# Reading an Antibody Interface on a Streptomyces Transcriptional Regulator

The binder covers a mostly helical surface of its target, a transcriptional regulator from an unclassified Streptomyces. On this surface, a patch of leucine, methionine and tryptophan side chains lies alongside several arginines.

Target sequence: MPEHRPGRALATDEPGRIPALVSSCRLRLARLLAEMIPGARTLYVTLRGPAGAWPNPHGTAHDAAGRRIPLSRLQARTAARWTLRAFPEADWDQDHTFELRTGLLLRTPAPQAIASGGR

Starting antibody Fv: VH: QVQLQESGPGLVKPSETLSLTCAVSGYSISSKQSWGWIRQPPGKGLEWIGSILLSELAEYNPSLKSRVTISVDTSKNQFSLKLSSVTAADTAVYYCAGLNPFKGYFDNWGQGTLVTVSS VL: QSVLTQPPSVSAAPGQKVTISCSGSSSNIDPNSVSWYQQLPGTAPKKLIYDSSKRASGIPDRFSGSKSGTSATLGITGLQTGDEADYYCGTHDDKLGFVFGGGTKLEIK

Folding the sequences together gives this model.
């Protein structure tokens, strides 16, 4: 079966490698989001957003110290929707974190006792 | 100075496809901006048609989504609109514009081009 | 018919002031920034106000924008005949994508 491991921005073609175009596109999106959200290091993406019935795309940004960076609803939805479209192979029944320095997408661990951000 | 200019046929027959191009000068279309199409039937208000970022990340007005495609040609610094299966209700002035996708405003509007749908 | 409600028209004499309302909902105006566009007769719209209250470059300070809850307001003071135009609010809606208000025609006596 296709495998989406933590950190897999690479899963579109063959295991262990991605086409340079796909990696470049995801890195460009990460850079764009970091510029639009000054100080952001990670974007937590869920389809369980607060403003509607599932699927409701929502992004939460954190800085390098793990502090939440406030976003309007348009910003939270837009960042999430762009991330979803950049990683269509990911299992979006699970939440993910988009690393904005690397362009990698990591599945987010189960949501108990999790310290938000911190990278 | 950024300038946008619409071009395409001013007359389209019912059931055919309306096809327009927006040429962008003074700014690279592969930049961080989004681009959009807006229309205005004669004597009526503005209607957002759709927007596109990174040539792959499109959003469309739900009322038009089944008939609309927006695409980007970065080599020509242009983006385009195709609207299929047109009727007289699609007669309007069509504008292209730049979009700030995070703040949700349109900037750098073209002059507009009238498209009439008539037998 | 738009989910953002504006009065169809307002009128006033030169030198007076007007406000133009834009009423929306918790699905659009409340959680988001609002923009305003001026469309002079026979021309393309142009950005007038963005980020709810910031004036576009070259727009005099007699134009102002504000937002409270589900409503936004465009204020124009010191009205001049050149202000006669259609004015549109715009914002993002959770379901519809970008939406414009129905437009308000400002008539100067």
């Amino acid at each position: 079966m296709p495998e989406h491991r933590p950190g897999r921005a690479l899963a579109t073609d063959e295991p262990g490698r991605i086409p340079a175009l796909v990696s470049s596109c995801r890195l460009r999106l990460a850079r764009l989001l970091a510029e639009m959200i000054p100080g952001a290091r990670t974007l937590y993406v869920t389809l369980r957003g607060p403003a509607g019935a599932w699927p409701n795309p929502h992004g939460t940004a954190h800085d390098a110290a793990g502090r939440r960076i406030p976003l309007s609803r348009l910003q939270a939805r837009t960042a999430a929707r762009w991330t979803l479209r950049a990683f269509p192979e990911a299992d979006w029944d699970q939440d993910h974190t988009f690393e904005l320095r690397t362009g990698l997408l990591l599945r987010t661990p189960a949501p108990q006792a999790i310290a938000s951000g911190g990278r | 100075q950024v300038q946008l200019q619409e071009s395409g046929p001013g007359l389209v027959k019912p059931s055919e496809t309306l096809s327009l191009t927006c040429a962008v000068s003074g700014y690279s279309i592969s930049s961080k901006q989004s681009w959009g199409w807006i229309r205005q039937p004669p004597g009526k208000g503005l209607e957002w048609i759709g927007s596109i970022l990174l040539s792959e990340l499109a959003e469309y007005n739900p009322s038009l989504k089944s008939r609309v495609t927006i695409s980007v040609d970065t080599s020509k610094n242009q983006f385009s609109l195709k609207l299929s299966s047109v009727t007289a209700a699609d007669t309007a002035v069509y504008y292209c514009a730049g979009l700030n996708p995070f703040k949700g405003y349109f900037d750098n509007w073209g002059q507009g081009t009238l498209v009439t749908v008539s037998s | 018919q738009s989910v953002l409600t504006q009065p169809p028209s307002v009128s006033a004499a030169p030198g007076q002031k007007v406000t133009i309302s834009c009423s929306g909902s918790s699905s659009n105006i409340d959680p988001n920034s609002v923009s305003w566009y001026q469309q002079l007769p026979g021309t393309a719209p142009k950005k007038l106000i963005y980020d709810s209250s910031k004036r576009a470059s070259g727009i005099p300070d007699r134009f102002s924008g504000s937002k409270s809850g589900t409503s936004a307001t465009l204020g124009i003071t010191g009205l001049q005949t050149g202000d006669e135009a259609d004015y549109y609010c715009g914002t993002h809606d959770d379901k519809l994508g970008f939406v414009f208000g129905g437009g308000t025609k400002l008539e100067i006596k």

Residues are numbered sequentially along each chain, rather than by an antibody scheme. All structures and binding outcomes here come from computation, not experiment. Each variant is built on, and compared with, the current lead, initially the starting design.

## 1. Heavy-chain F102L

Heavy-chain F102, in CDR-H3, packs against target M36, I37, Q75, T78 and W82. The predicted affinity of F102L probably comes out behind. Leucine keeps most of these contacts but loses I37, suggesting that it fills the site less completely than the ring.

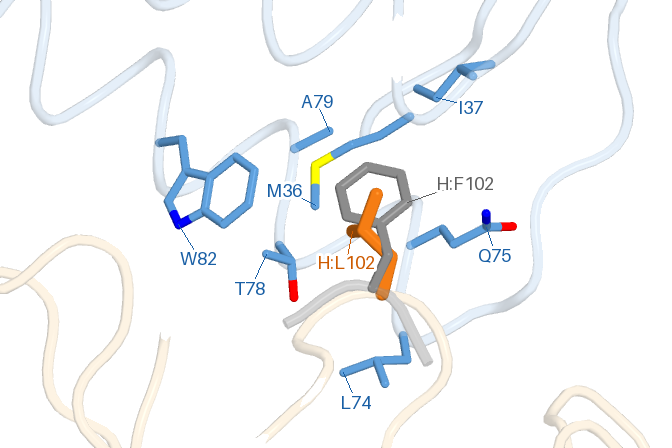
Heavy-chain F102L near target M36, I37 and W82, with the old side chain gray, the new one orange and target residues blue. Here and below, any dashes link polar atoms that lie close in one sampled model; the text goes by what most predictions agree on, which may be fewer bonds.

## 2. Heavy-chain L57F/F102V

Heavy-chain L57, in CDR-H2, rests against target R85, while F102 occupies the site around M36. The computed effect of L57F/F102V is strongly unfavorable. No reliable pose emerges. Valine may be too small for that site, but the two edits cannot be separated.

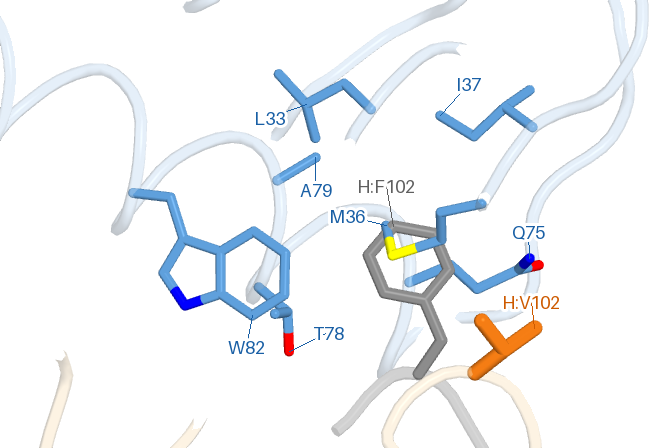
Heavy-chain F102V beside target M36, I37, T78 and W82.

## 3. Heavy-chain L53F/L57F

Both leucines lie in CDR-H2, with L53 against target L32 and W82, and L57 against R85. Introduced together, these edits are predicted to improve binding. F53 keeps the same partners, while F57 reaches target C25, L29, W82, R85 and A86. The larger rings plausibly cover more nonpolar surface, though the gain belongs to the pair. This variant becomes the current lead.

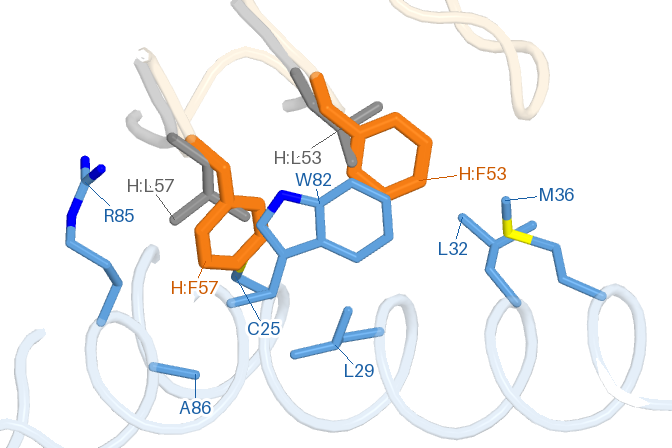
Heavy-chain L53F/L57F among target L29, L32, W82 and R85.

## 4. Heavy-chain N100Q

Heavy-chain N100, in CDR-H3, has no persistent target contact. The N100Q variant shows poorer predicted binding. Glutamine makes no lasting contact either; heavy-chain F53 loses target L32, while heavy-chain K32 gains a salt bridge to E35. The effect may be indirect, through loop shape.

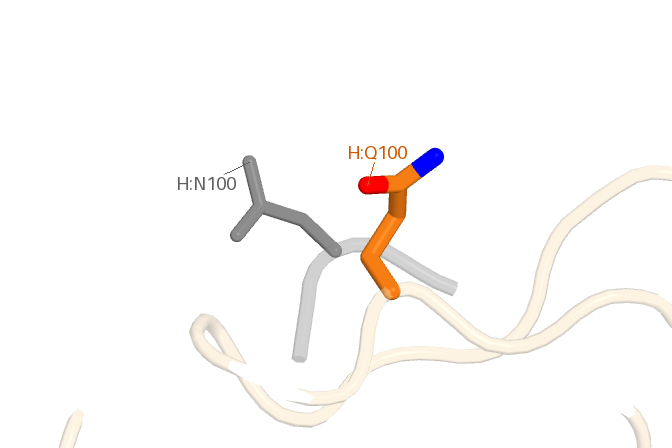
Heavy-chain N100Q, with no target residue close enough to draw.

## 5. Heavy-chain F102L and light-chain D94G

In the current lead, F102 also reaches target L33 and A79. Light-chain D94, in CDR-L3, forms a salt bridge with target R73 and a backbone hydrogen bond to R77. The double variant has greatly reduced binding in the model. Its placement is uncertain, perhaps because it gives up both a ring and a charge.

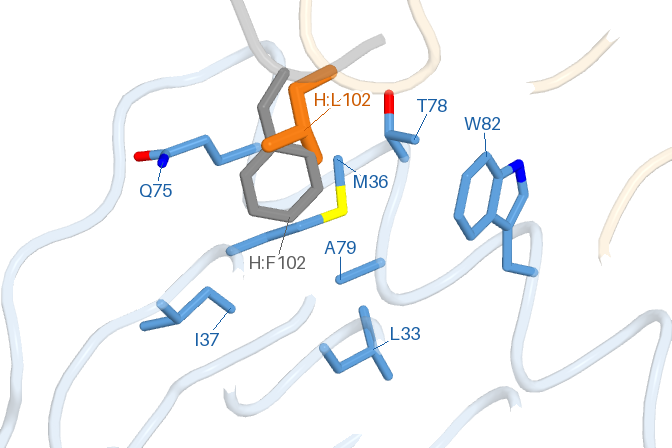
Heavy-chain F102L near target L33, M36, A79 and W82.

## 6. Heavy-chain L54G/G104F

Heavy-chain L54 lies against target R28, L29 and L32, while G104 only grazes L74. Predicted affinity for L54G/G104F falls far behind the current lead. The complex has no dependable pose. Removing a CDR-H2 side chain, crowding CDR-H3, or both could be responsible.

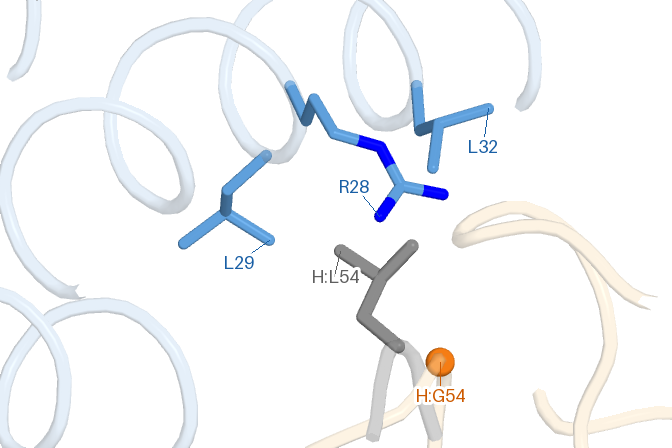
Heavy-chain L54G by target R28, L29 and L32, with the variant laid onto the earlier design's pose.

## 7. Heavy-chain F53Y/P101R

Heavy-chain F53 touches target L32 and W82, and P101 in CDR-H3 also touches W82. The pair of edits is computed to be highly unfavorable. Both new residues retain W82, but Y53 loses L32 and heavy-chain F57 loses L29. Added polarity may suit this hydrophobic patch poorly, and replacing proline may loosen the loop.

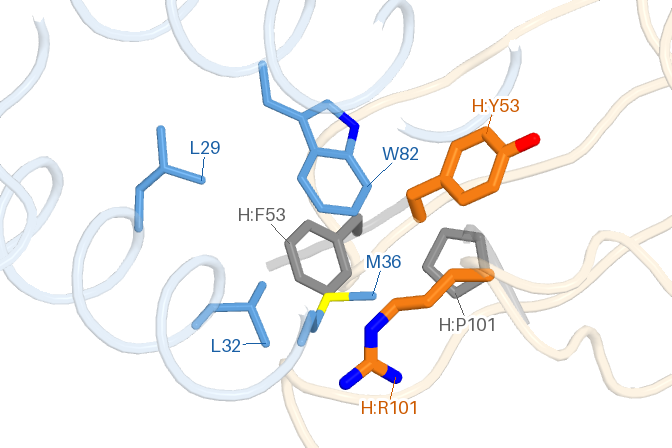
Heavy-chain F53Y/P101R facing target L29, L32, M36 and W82.

## 8. Heavy-chain K32R and light-chain P31S

In the current lead, heavy-chain K32 (CDR-H1) contacts target M36, and light-chain P31 (CDR-L1) contacts R73. Together the edits are expected to impair binding. The new arginine pairs with target E35 and the serine hydrogen-bonds to R73, but heavy-chain F57 loses L29 and A86. The polar gains apparently fail to offset the lost packing.

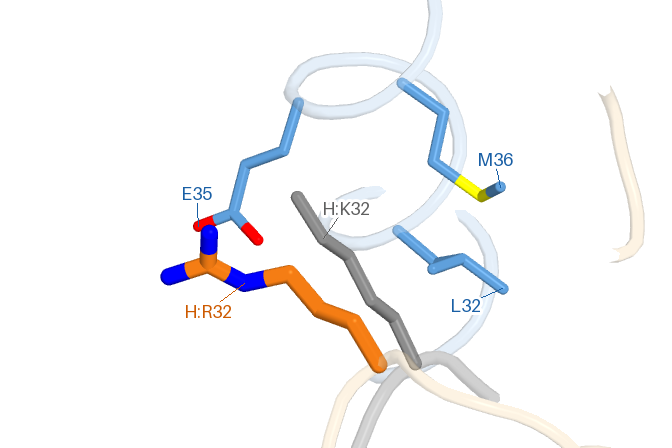
Heavy-chain K32R beside target L32, E35 and M36.

## 9. Heavy-chain F102Y and light-chain N32P

F102 sits between the target's M36 and W82 helices, and light-chain N32 hydrogen-bonds to the backbone of target L74. This variant shows weaker modelled binding. Tyrosine keeps only M36 and Q75, while proline merely brushes S72. The hydroxyl may fit badly, and proline cannot donate a hydrogen bond; either could contribute.

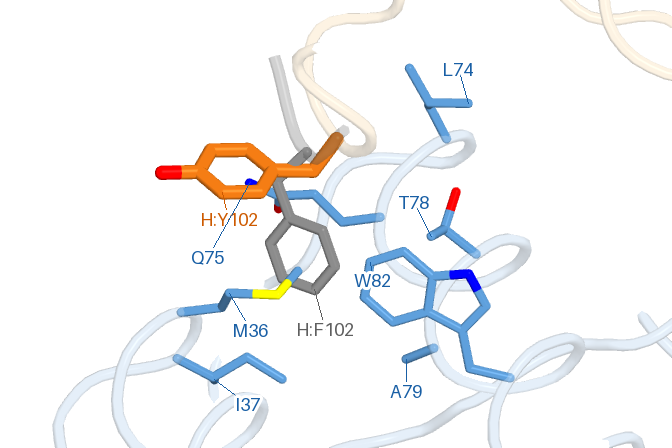
Heavy-chain F102Y near target M36, Q75 and W82.

## 10. Heavy-chain F53N and light-chain S27D

Heavy-chain F53 meets target L32 and W82, whereas light-chain S27 scarcely reaches R73. Binding is predicted to decline with these edits. N53 keeps both neighbors, D27 finds no stable partner, and heavy-chain F102 loses W82. A small amide may replace the ring poorly, although its effect is not isolated.

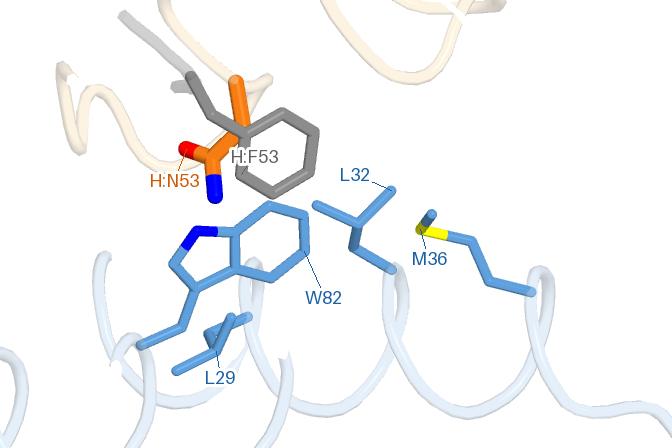
Heavy-chain F53N near target L29, L32, M36 and W82.

## 11. Light-chain D94N

Light-chain D94 pairs with target R73 and makes a backbone hydrogen bond to R77. The computed affinity of D94N comes out far behind. Asparagine loses the salt bridge and only skims R77, and light-chain S26 loses its hydrogen bond to R73. Since the two side chains are similar in size, the negative charge is probably what matters.

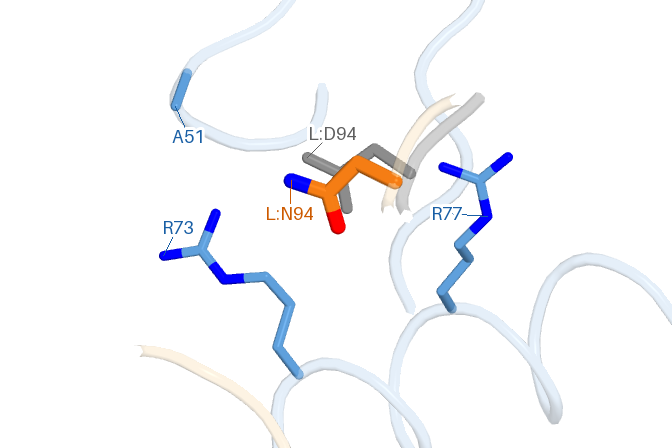
Light-chain D94N with target A51, R73 and R77.

## 12. Heavy-chain F102I

The F102 ring spans target L33, M36, I37, Q75, T78, A79 and W82. The predicted effect of F102I is severely unfavorable. The model cannot place this variant with confidence. Hydrophobicity alone seems insufficient, as branched isoleucine lacks the ring's flat shape and reach.

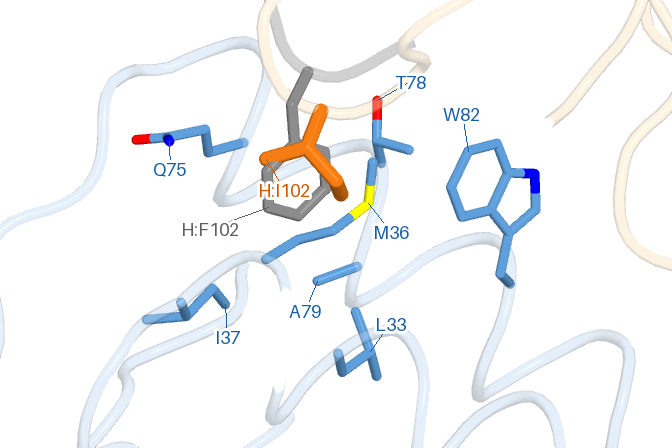
Heavy-chain F102I among target M36, I37, T78 and W82.

## 13. Heavy-chain F102Q

This edit puts a flexible amide where F102 meets target M36, I37 and W82. F102Q is predicted to impair binding greatly. Again no convincing pose results. Glutamine offers less nonpolar surface, and its amide would probably be costly to bury here.

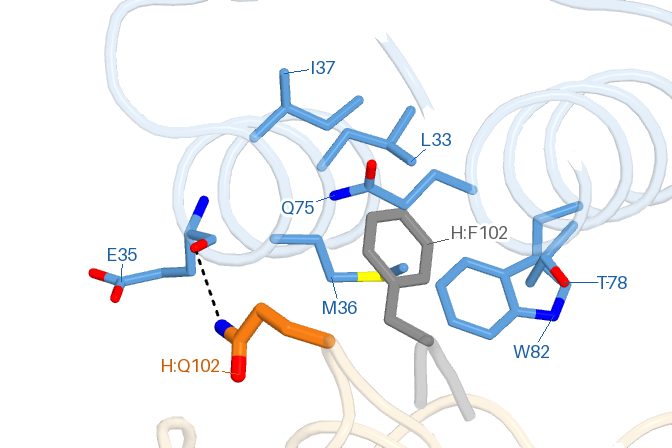
Heavy-chain F102Q near target M36, Q75 and W82.

## 14. Heavy-chain E59I

Heavy-chain E59, in CDR-H2, has only marginal contact with target R81 in the current lead. The E59I variant shows poorer computed binding. Isoleucine is equally marginal, and neighboring CDR-H2 contacts rearrange. These changes explain little, though an acid may be useful near the target's arginines.

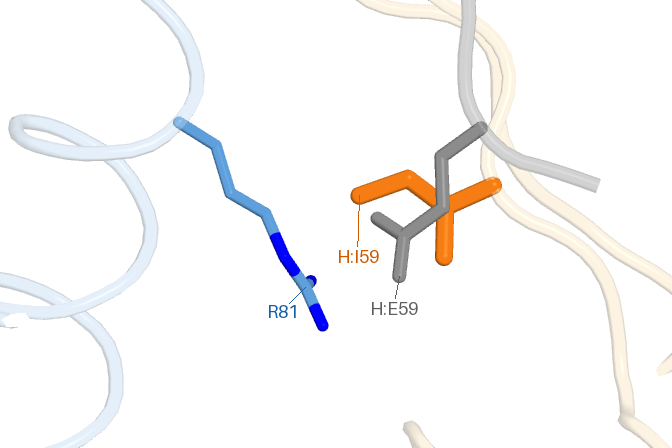
Heavy-chain E59I beside target R81.

## 15. Heavy-chain L99Q

Heavy-chain L99, in CDR-H3, makes no sustained contact with the target. L99Q improves binding in the model and becomes the current lead. Glutamine also stays clear of the target. Elsewhere, heavy-chain K32 gains target L32 and a salt bridge to E35, and light-chain P31 gains a backbone hydrogen bond with R73, while heavy-chain L54 and E56 lose some packing. A shift in how the loops sit is plausible, but the cause is unclear.

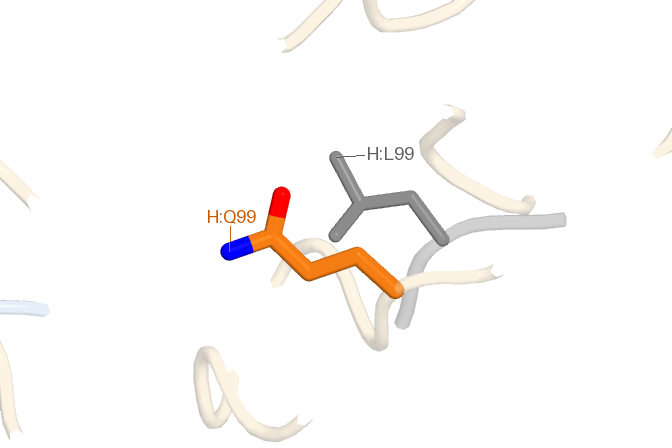
Heavy-chain L99Q, with no target residue near enough to be shown.

## 16. Heavy-chain F53L

Heavy-chain F53 now packs against target W82 alone, and this edit restores the starting leucine. Predicted affinity ends up far behind the current lead. Leucine touches both L32 and W82, yet light-chain P31 and N32 lose their hydrogen bonds to the backbone at R73 and L74. The ring may help orient the whole Fv, which a longer contact list does not guarantee.

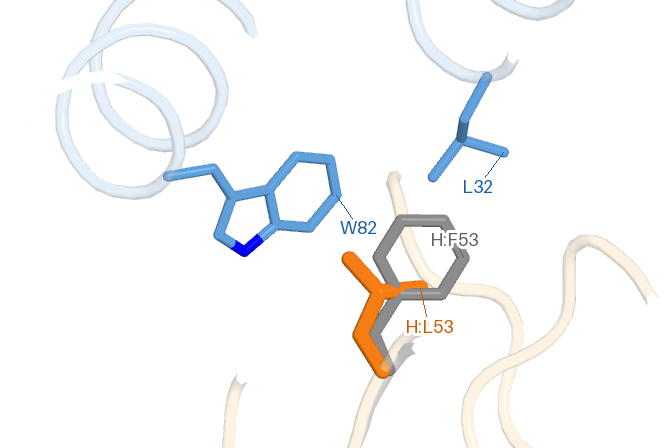
Heavy-chain F53L near target L32 and W82, with the old binder laid onto the new pose.

## 17. Heavy-chain F57E/F102T

Heavy-chain F57 lies on target W82 and R85, and F102 fills its site between M36 and W82. The computed outcome of F57E/F102T is strongly unfavorable. E57 forms a salt bridge with target R81, while T102 keeps only M36, Q75 and T78. Both positions lose W82, which the new ion pair apparently cannot make up for.

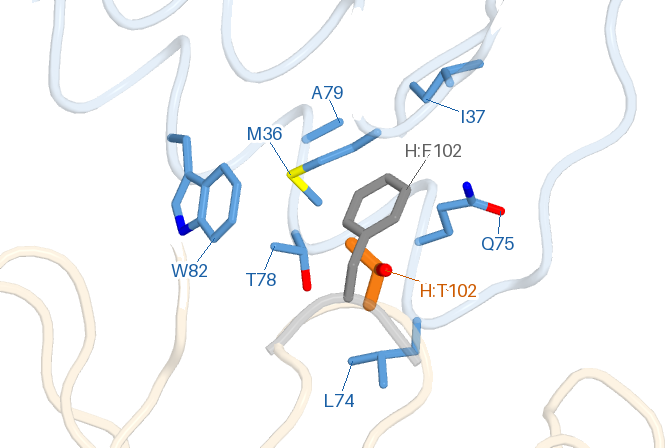
Heavy-chain F102T near target M36, Q75, T78 and W82.

## The final design and what the target asks for

The best design comes from variant 15 and carries heavy-chain L53F/L57F/L99Q. It is predicted to bind far better than the start, with moderate confidence in the modelled interface.

Final sequence: VH: QVQLQESGPGLVKPSETLSLTCAVSGYSISSKQSWGWIRQPPGKGLEWIGSIFLSEFAEYNPSLKSRVTISVDTSKNQFSLKLSSVTAADTAVYYCAGQNPFKGYFDNWGQGTLVTVSS VL: QSVLTQPPSVSAAPGQKVTISCSGSSSNIDPNSVSWYQQLPGTAPKKLIYDSSKRASGIPDRFSGSKSGTSATLGITGLQTGDEADYYCGTHDDKLGFVFGGGTKLEIK

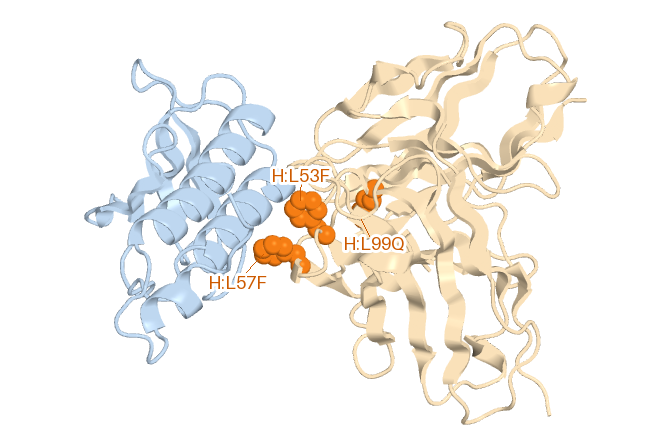
The final complex, with the target pale blue, the binder pale orange and side chains that differ from the start as orange spheres.

The predictions favor phenylalanines around target W82. Heavy-chain F102 fills the site lined by M36, I37, T78 and A79, and no replacement tried matches it. Heavy-chain F53 is also supported by a single edit, whereas F57 is supported only in combination.

Along the arginines, they favor an acid at light-chain 94 for target R73, and retaining heavy-chain E59, which pairs with R77 in the final model. That model also has heavy-chain E56 paired with R85, heavy-chain K32 with E35, and light-chain P31 and N32 bonded to the backbone at R73 and L74. Just off the interface, heavy-chain Q99 and N100 are preferred.

The changes to avoid, by these predictions, are shrinking the rings or making them polar, neutralizing light-chain D94, and trading hydrophobic packing for an extra salt bridge.